The target was a heavy-metal-associated domain-containing protein from an unclassified Campylobacter.

Target sequence: MRKILLLSLVCGALFAQREIEIQVGKIHCNLCAASIKFALQKCEGVISVEAKEGEKKAVVIAEDSADTNAMIEALKNAKYEKAKILSIKQK

Starting nanobody, numbered sequentially: DVQLVESGGGLVQPGGSLRLSCAASGRTSSIYVMGWFRQAPGKEREFIGAIDWSDGDPYYALSEYGRFTISRDNSKNTLYLQMNSLRPEDTAVYYCAALDASDDEDADDKQYWGQGTLVTVSS

Modelled complex:
Amino acid sequence: MRKILLLSLVCGALFAQREIEIQVGKIHCNLCAASIKFALQKCEGVISVEAKEGEKKAVVIAEDSADTNAMIEALKNAKYEKAKILSIKQK
Amino acid sequence: DVQLVESGGGLVQPGGSLRLSCAASGRTSSIYVMGWFRQAPGKEREFIGAIDWSDGDPYYALSEYGRFTISRDNSKNTLYLQMNSLRPEDTAVYYCAALDASDDEDADDKQYWGQGTLVTVSS
């Protein structure tokens, strides 16, 4: 019985990803950054969120199909009333 | 004001397990995020992870967190850190922190800290 070694080619969402910068206002603490991550990571199609203390924006990596209006709405529901898209770049 | 009291630290052998608790008291009704940090001697404080206080959804900042689980008991206003498969490099003071919402959107939200609990992992 010959064992078949299956090499799975992880051919990924690299071709279907966008980098989205979102204004969130000054991020005052690590837990503040976590709250932004919680809101955005619940959105369908979001792959990762970077939010850093001292910065005024969050950076989202998401599938091309992800709805950026839903991201803004999630942030507004989490008290970031002035959230807005700053840029969208193909990855 | 919010007070946070950690407990559960101590000496444990490598490979062992430990559960840390953080009880929140005082004006806790507007807490919306709680989390764990640690600081090893001579190192910067390191964010471990947090939990969304509204639904218990955890987030882990450190790549090692197949060994660590963050949870809460909403009825006791208590945050937990379950640590398994402990290693000597996990030796640190562990801190609980909470984020309390400000009514003024231009003001910083208030961040509260516990006093810390020492975890020592040594053979």

All structures and outcomes here were computed, and none has been tested experimentally.

The first trial combined A50→Y in CDR2 with L99→M in CDR3, and predicted binding was greatly reduced. In the starting binder, A50 lay against target F38, and L99 against target C29, L31 and C32. The variant could not be placed reliably, so its contacts were unknown. Tyrosine may have been too large for the space beside F38.

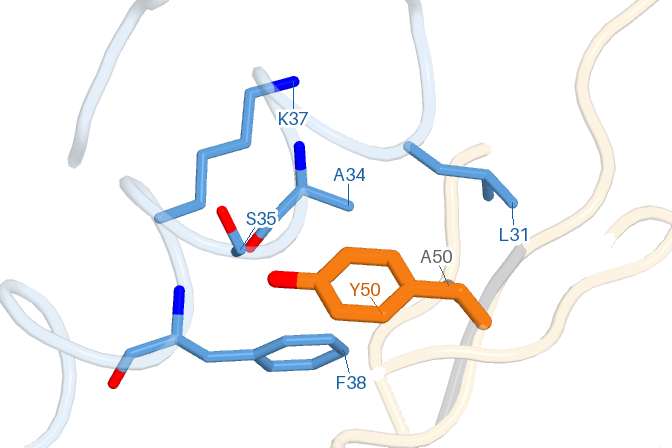
A50→Y laid onto the earlier pose, with the old side chain gray, the new one orange, and target L31, A34, S35, K37 and F38 blue. Each close-up shows one of several predicted models, with close polar atoms joined by dashes; a bond that most other predictions lack is treated as absent in the text.

With V33→L and D55→S, the nanobody underperformed the start in silico. Binder V33 in CDR1 had rested on target L31, S35 and F38, while D55 in CDR2 formed a salt bridge with target K42. No dependable pose emerged, but serine cannot supply that charge, and the longer leucine may have fitted less well.

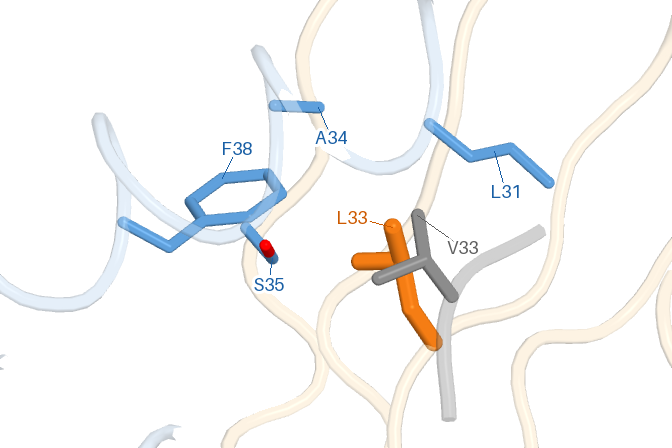
V33→L beside target L31, A34, S35 and F38.

Next came G35→E and L99→G, and the modelled interaction got much weaker. Binder G35 had only grazed target L31. The new pose was uncertain, although the chemistry suggested problems with both mutations: glutamate put a charge near a hydrophobic side chain, and glycine removed the leucine that had covered target C29, L31 and C32.

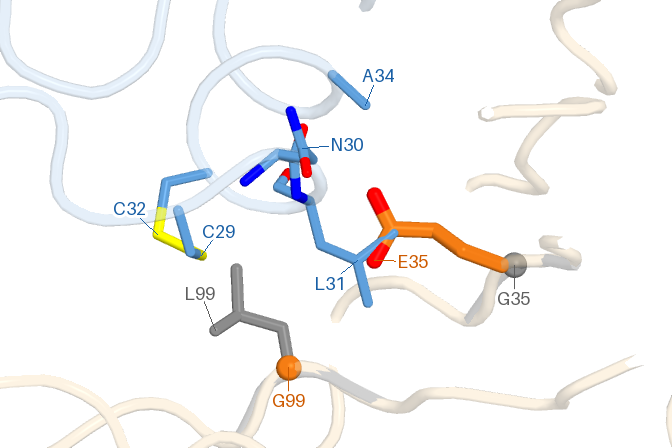
L99→G and G35→E laid onto the earlier pose, with target C29, N30, L31, C32 and A34.

P58→A and D109→P greatly improved predicted binding, and this variant became the best design so far. Binder residue 58 in CDR2 only brushed target F38 before and after, and residue 109 in CDR3 had no lasting contact in either form. The contacts did not explain the gain. Because proline restricts the backbone, either mutation could have acted through loop shape.

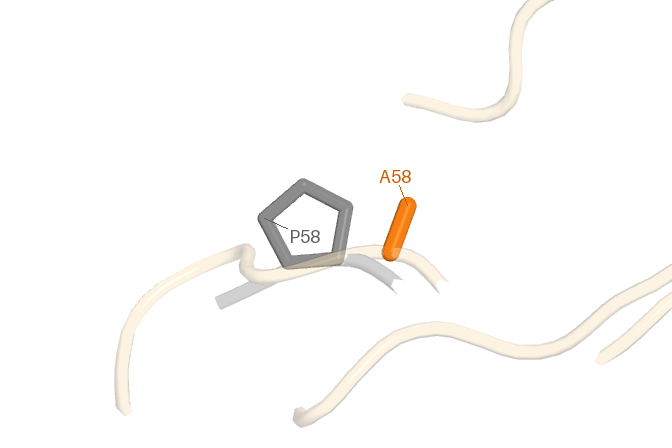
P58→A, with no target residue near enough to draw.

Adding D52→I and Y59→F to that design reduced predicted binding. Both CDR2 positions still touched target F38, but isoleucine lost the salt bridge to target K42, and phenylalanine, lacking the hydroxyl, lost the hydrogen bond to target K37. Binder V33 also came away from target S35 and F38. New contacts, including those with target A34 and K79, apparently did not compensate.

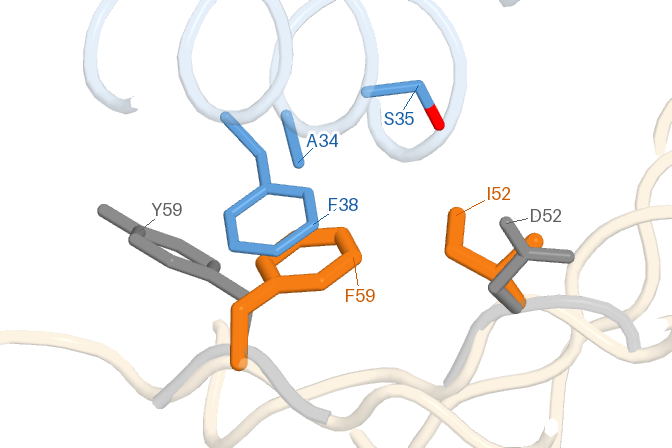
Y59→F and D52→I near target A34, S35 and F38, with the old binder laid onto the new pose.

The variant with Y32→L and A58→T outperformed the best design so far in silico, and both mutations were carried forward. Binder Y32 had leaned on target S35, whereas leucine only skimmed S35 and A78. Residue 58 stayed marginal. Elsewhere, binder D57 met target F38 and binder P109 met target K79, while binder D108 lost its hydrogen bond to target H28. The benefit may therefore have been indirect.

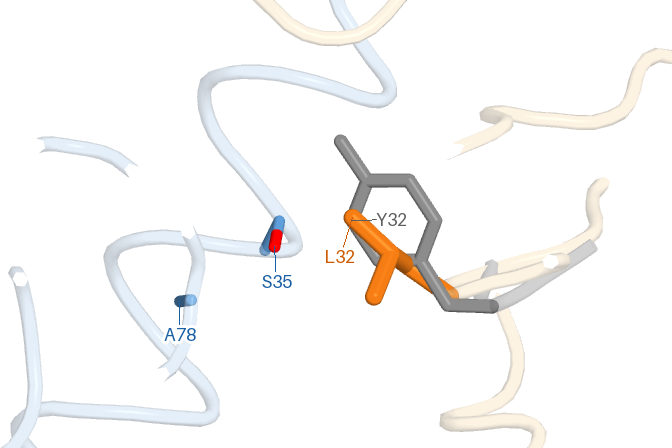
Y32→L beside target S35 and A78.

D52→M with Q111→H was expected to give a much weaker binder. Methionine stayed on target F38 without the salt bridge to K42, although binder D57 now paired with that lysine. In CDR3, histidine kept target C29 but exchanged L31 for C32. The binder's framework residues F37 and F47 also lost contact with target N30 and L31, respectively, which suggested a wider disturbance.

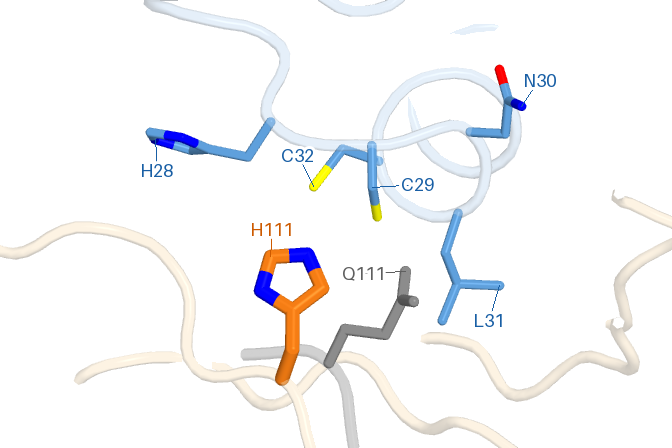
Q111→H with target H28, C29, N30, L31 and C32.

After V33→I and A101→V, the modelled interaction got far weaker. Binder residue 33 kept target S35 and F38 but traded L31 for A34. Residue 101 in CDR3 remained against target K79, while binder P109 lost its contact there. Both mutations added only a little bulk, so at least one site probably had little room to spare.

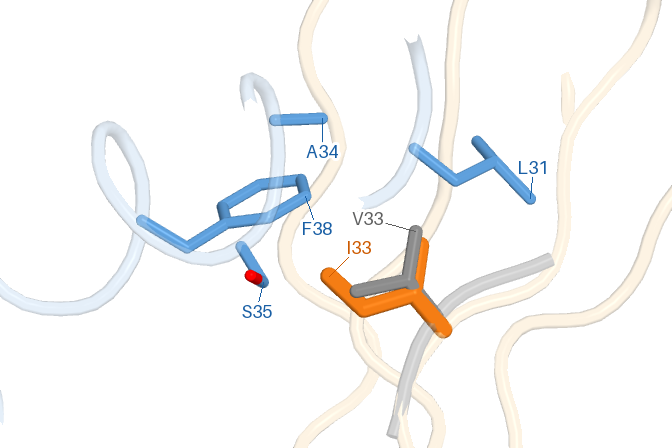
V33→I among target L31, A34, S35 and F38.

The next trial paired T58→P with L99→H, and predicted binding fell sharply. Histidine touched target L31 and C32 as leucine had, but its polar ring was probably a poorer partner for them. Binder D57 left target F38 and binder P109 shifted from target K79 to H28, while binder E105 reached target K82. Restoring proline at 58 may also have contributed by constraining CDR2.

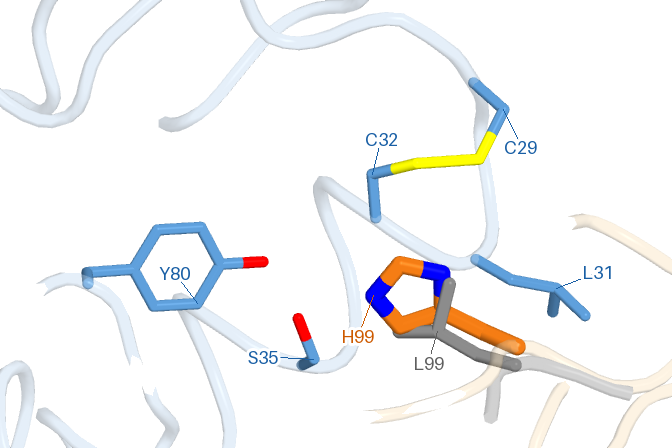
L99→H with target C29, L31, C32, S35 and Y80.

With D100→A and Q111→V, predicted binding improved, making this the best design so far. Binder residue 100 had no persistent contact either way, and valine kept target C29 while giving up L31. Binder L32 gained target K79, binder F47 moved from target L31 to A34, and binder F37 lost target N30. A compact hydrophobic side chain may have suited C29, but removing the charge at 100 could have mattered as much.

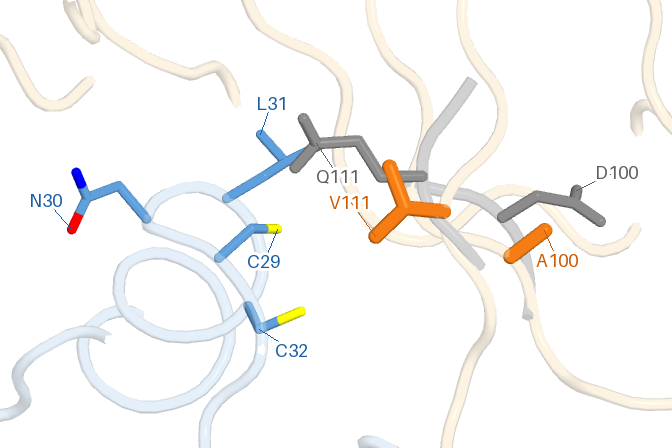
Q111→V and D100→A, with target C29, N30, L31 and C32.

T58→F plus A101→D underperformed that design in silico. Binder residue 58 still only brushed target F38, and residue 101 still lay against target K79, so the contacts offered little explanation. Aspartate formed no salt bridge with the lysine, and may have paid a cost for shedding water with little in return.

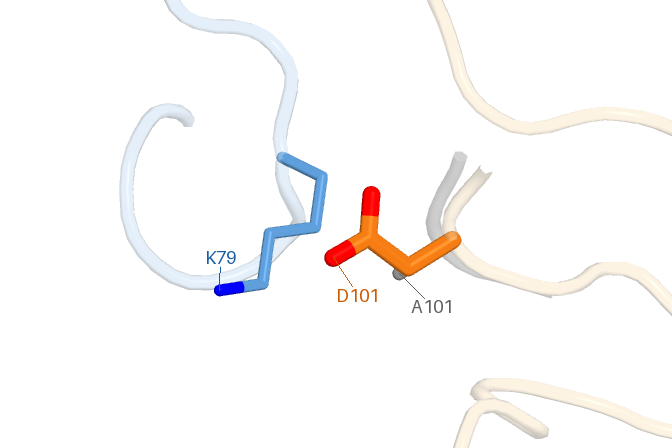
A101→D next to target K79.

The modelled interaction got much weaker with D52→F and V111→M. Phenylalanine lay against target F38 and K42 but could not pair with the lysine's charge, while methionine reached target L31 as well as C29. Binder V33 and D57 both lost target F38, and binder F47 lost target A34. The larger side chains may have displaced their neighbours from the helix.

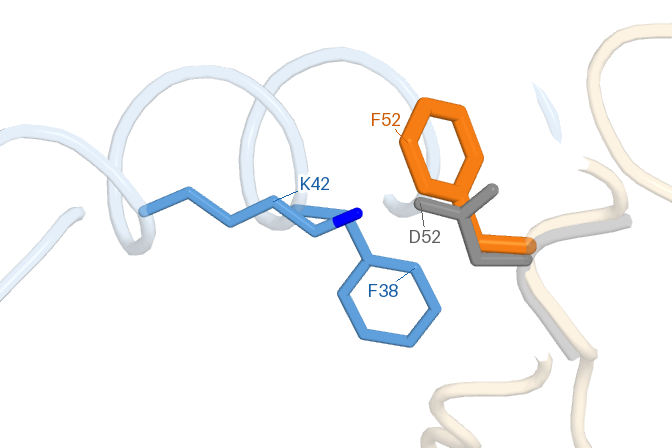
D52→F beside target F38 and K42.

A variant carrying D52→R and P109→T was expected to be a weaker binder. Arginine made a hydrogen bond to the backbone of target F38, but placed a positive charge near target K42, and the salt bridges from binder positions 52 and 55 both disappeared. Repulsion was a plausible cause. Threonine also replaced proline's close fit against target K79 and Y80 with glancing contact at A78 and K79.

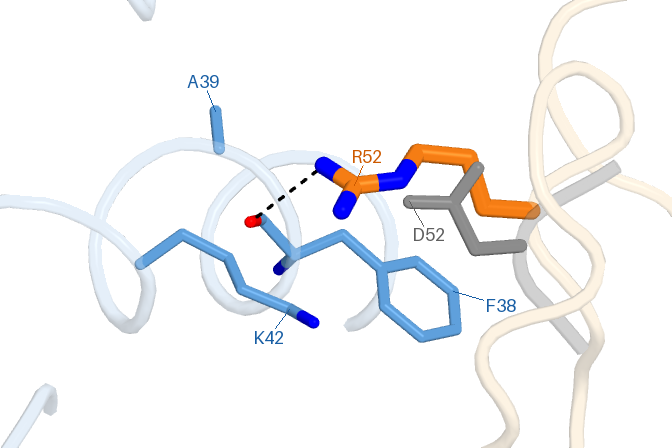
D52→R with target F38, A39 and K42.

D52→E together with K110→P reduced predicted binding. Glutamate preserved both the contact with target F38 and the salt bridge to K42, and binder residue 110 had no stable contact before or after. The contacts left this loss unexplained, though the longer acid or the proline's constraint on CDR3 could have been responsible.

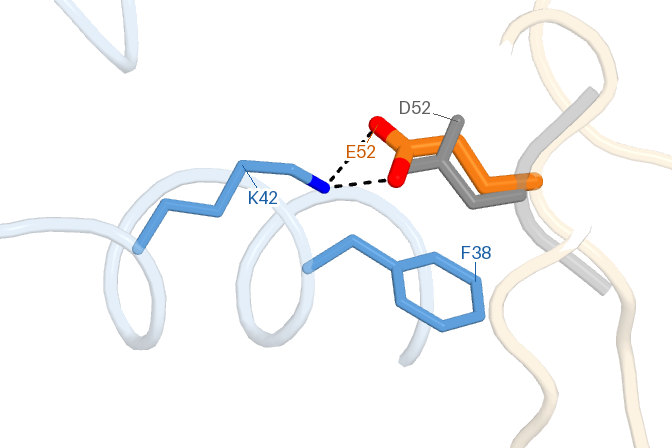
D52→E beside target F38 and K42.

D52→N and D108→E left predicted binding essentially unchanged, and neither was kept. Asparagine stayed against target F38 without the salt bridge to K42. Binder D108 had grazed target V24, K79 and Y80, whereas glutamate made a hydrogen bond to target H28. Either that bond offset a loss, or small size and polarity mattered more at 52 than the charge itself.

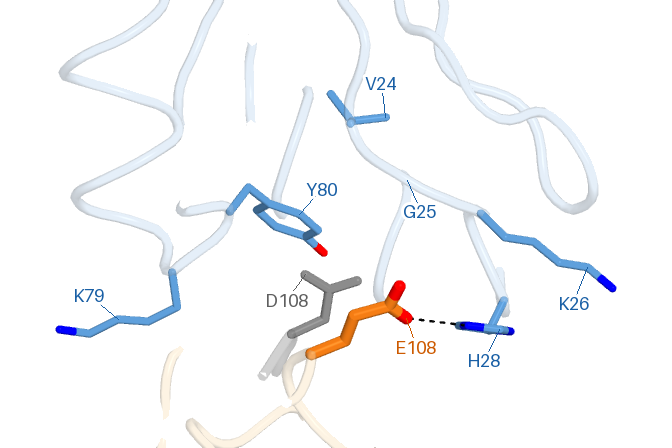
D108→E with target V24, G25, K26, H28, K79 and Y80.

With L32→Y and A50→H, the design underperformed in silico by a wide margin. Binder L32 had contacted target K79 and binder A50 had contacted target F38, but the variant gave no trustworthy pose. Tyrosine at 32 had been compatible with a defined pose earlier, so crowding by histidine at 50 seemed the likelier cause.

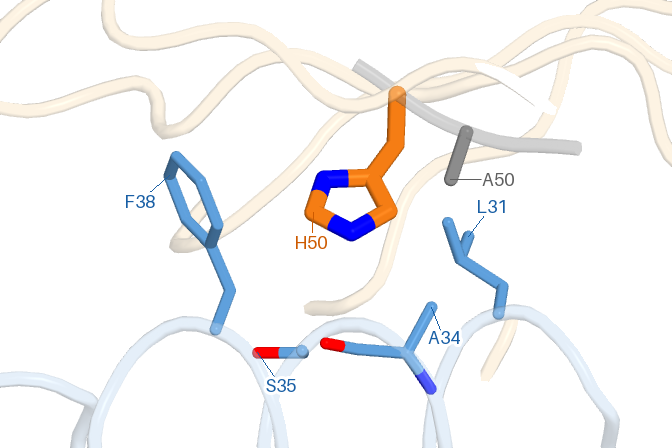
A50→H near target L31, A34, S35 and F38.

Predicted binding was greatly reduced by G35→A and D108→S. The added methyl group at 35 pressed on target L31, and serine lost the faint contacts that aspartate had made. Binder F37 regained target N30, but binder F47 and P109 lost target A34 and Y80, respectively. Glycine may have been leaving room that L31 needed.

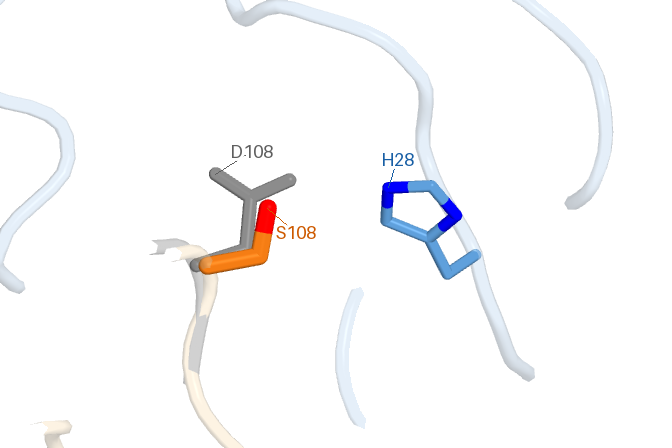
D108→S and target H28, with the old binder laid onto the new pose.

A50→F and I51→W made the modelled interaction far weaker. Where alanine had touched only target F38, phenylalanine also reached L31, A34 and S35. However, binder V33 lost F38 and binder Y59 lost its hydrogen bond to target K37, as though the ring had wedged into the interface. Tryptophan did not retain isoleucine's light touch on F38.

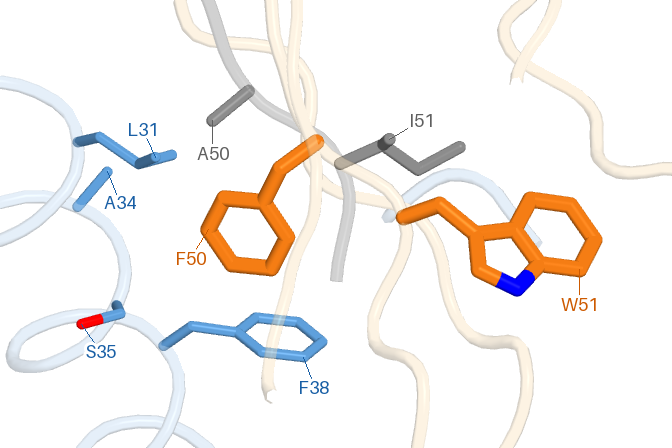
A50→F and I51→W with target L31, A34, S35 and F38.

Combining A101→E with V111→W was expected to produce a far weaker binder. The positions kept their respective target partners, K79 and C29, and glutamate formed no salt bridge. Binder L32 lost target K79, binder V33 lost target L31, and binder F47 shifted from target A34 to L31. Extra bulk in CDR3 may have changed how the nanobody sat.

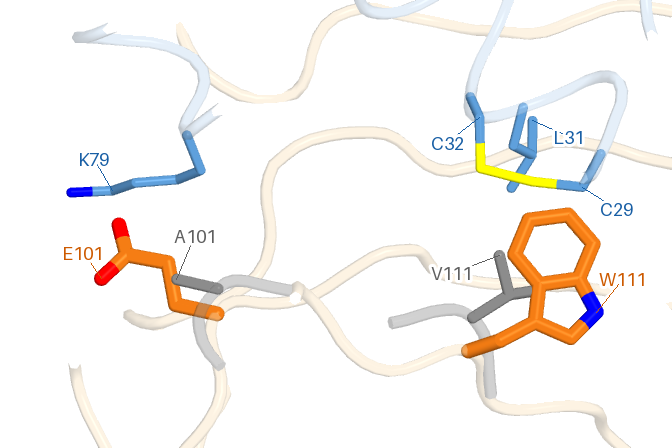
V111→W and A101→E with target C29, L31, C32 and K79.

The best design overall came from the trial of D100→A and Q111→V. It differed from the start by Y32→L, P58→T, D100→A, D109→P and Q111→V, and had a confidently modelled interface with greatly improved predicted binding.

Final sequence: DVQLVESGGGLVQPGGSLRLSCAASGRTSSILVMGWFRQAPGKEREFIGAIDWSDGDTYYALSEYGRFTISRDNSKNTLYLQMNSLRPEDTAVYYCAALAASDDEDADPKVYWGQGTLVTVSS

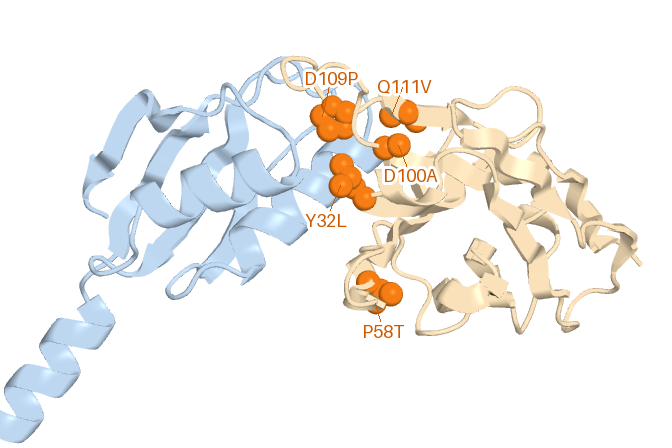
The final complex, with the target pale blue, the binder pale orange and the side chains that differ from the start as orange spheres.

Since mutations always came in pairs, preferences at single positions are inferences. The predictions favored hydrophobic cover for the target's stretch from C29 to F38. Binder V33, F37 and L99 gathered around target L31, with binder F47 on target N30 and A34 and binder V111 on target C29. Target F38 was surrounded by binder V33, A50, D52, D57 and Y59. Alongside it, binder D52 and D55 paired with target K42, and binder Y59 made a hydrogen bond to target K37. Binder L32, A101 and P109 met the target loop at K79.

On the binder, the predictions favored glycine at 35, alanine at 50 and 101, valine at 33 and 111, leucine at 99, and a short polar residue at 52, either aspartate or possibly asparagine. Leucine at 32, threonine at 58, alanine at 100 and proline at 109 all accompanied predicted gains. The predictions argued against rings at 50, long, hydrophobic or positive side chains at 52, proline at 58, acids at 101 and bulk at 111. Larger side chains sometimes reached more of the target themselves, but their neighbours tended to lose contact and predicted binding fell.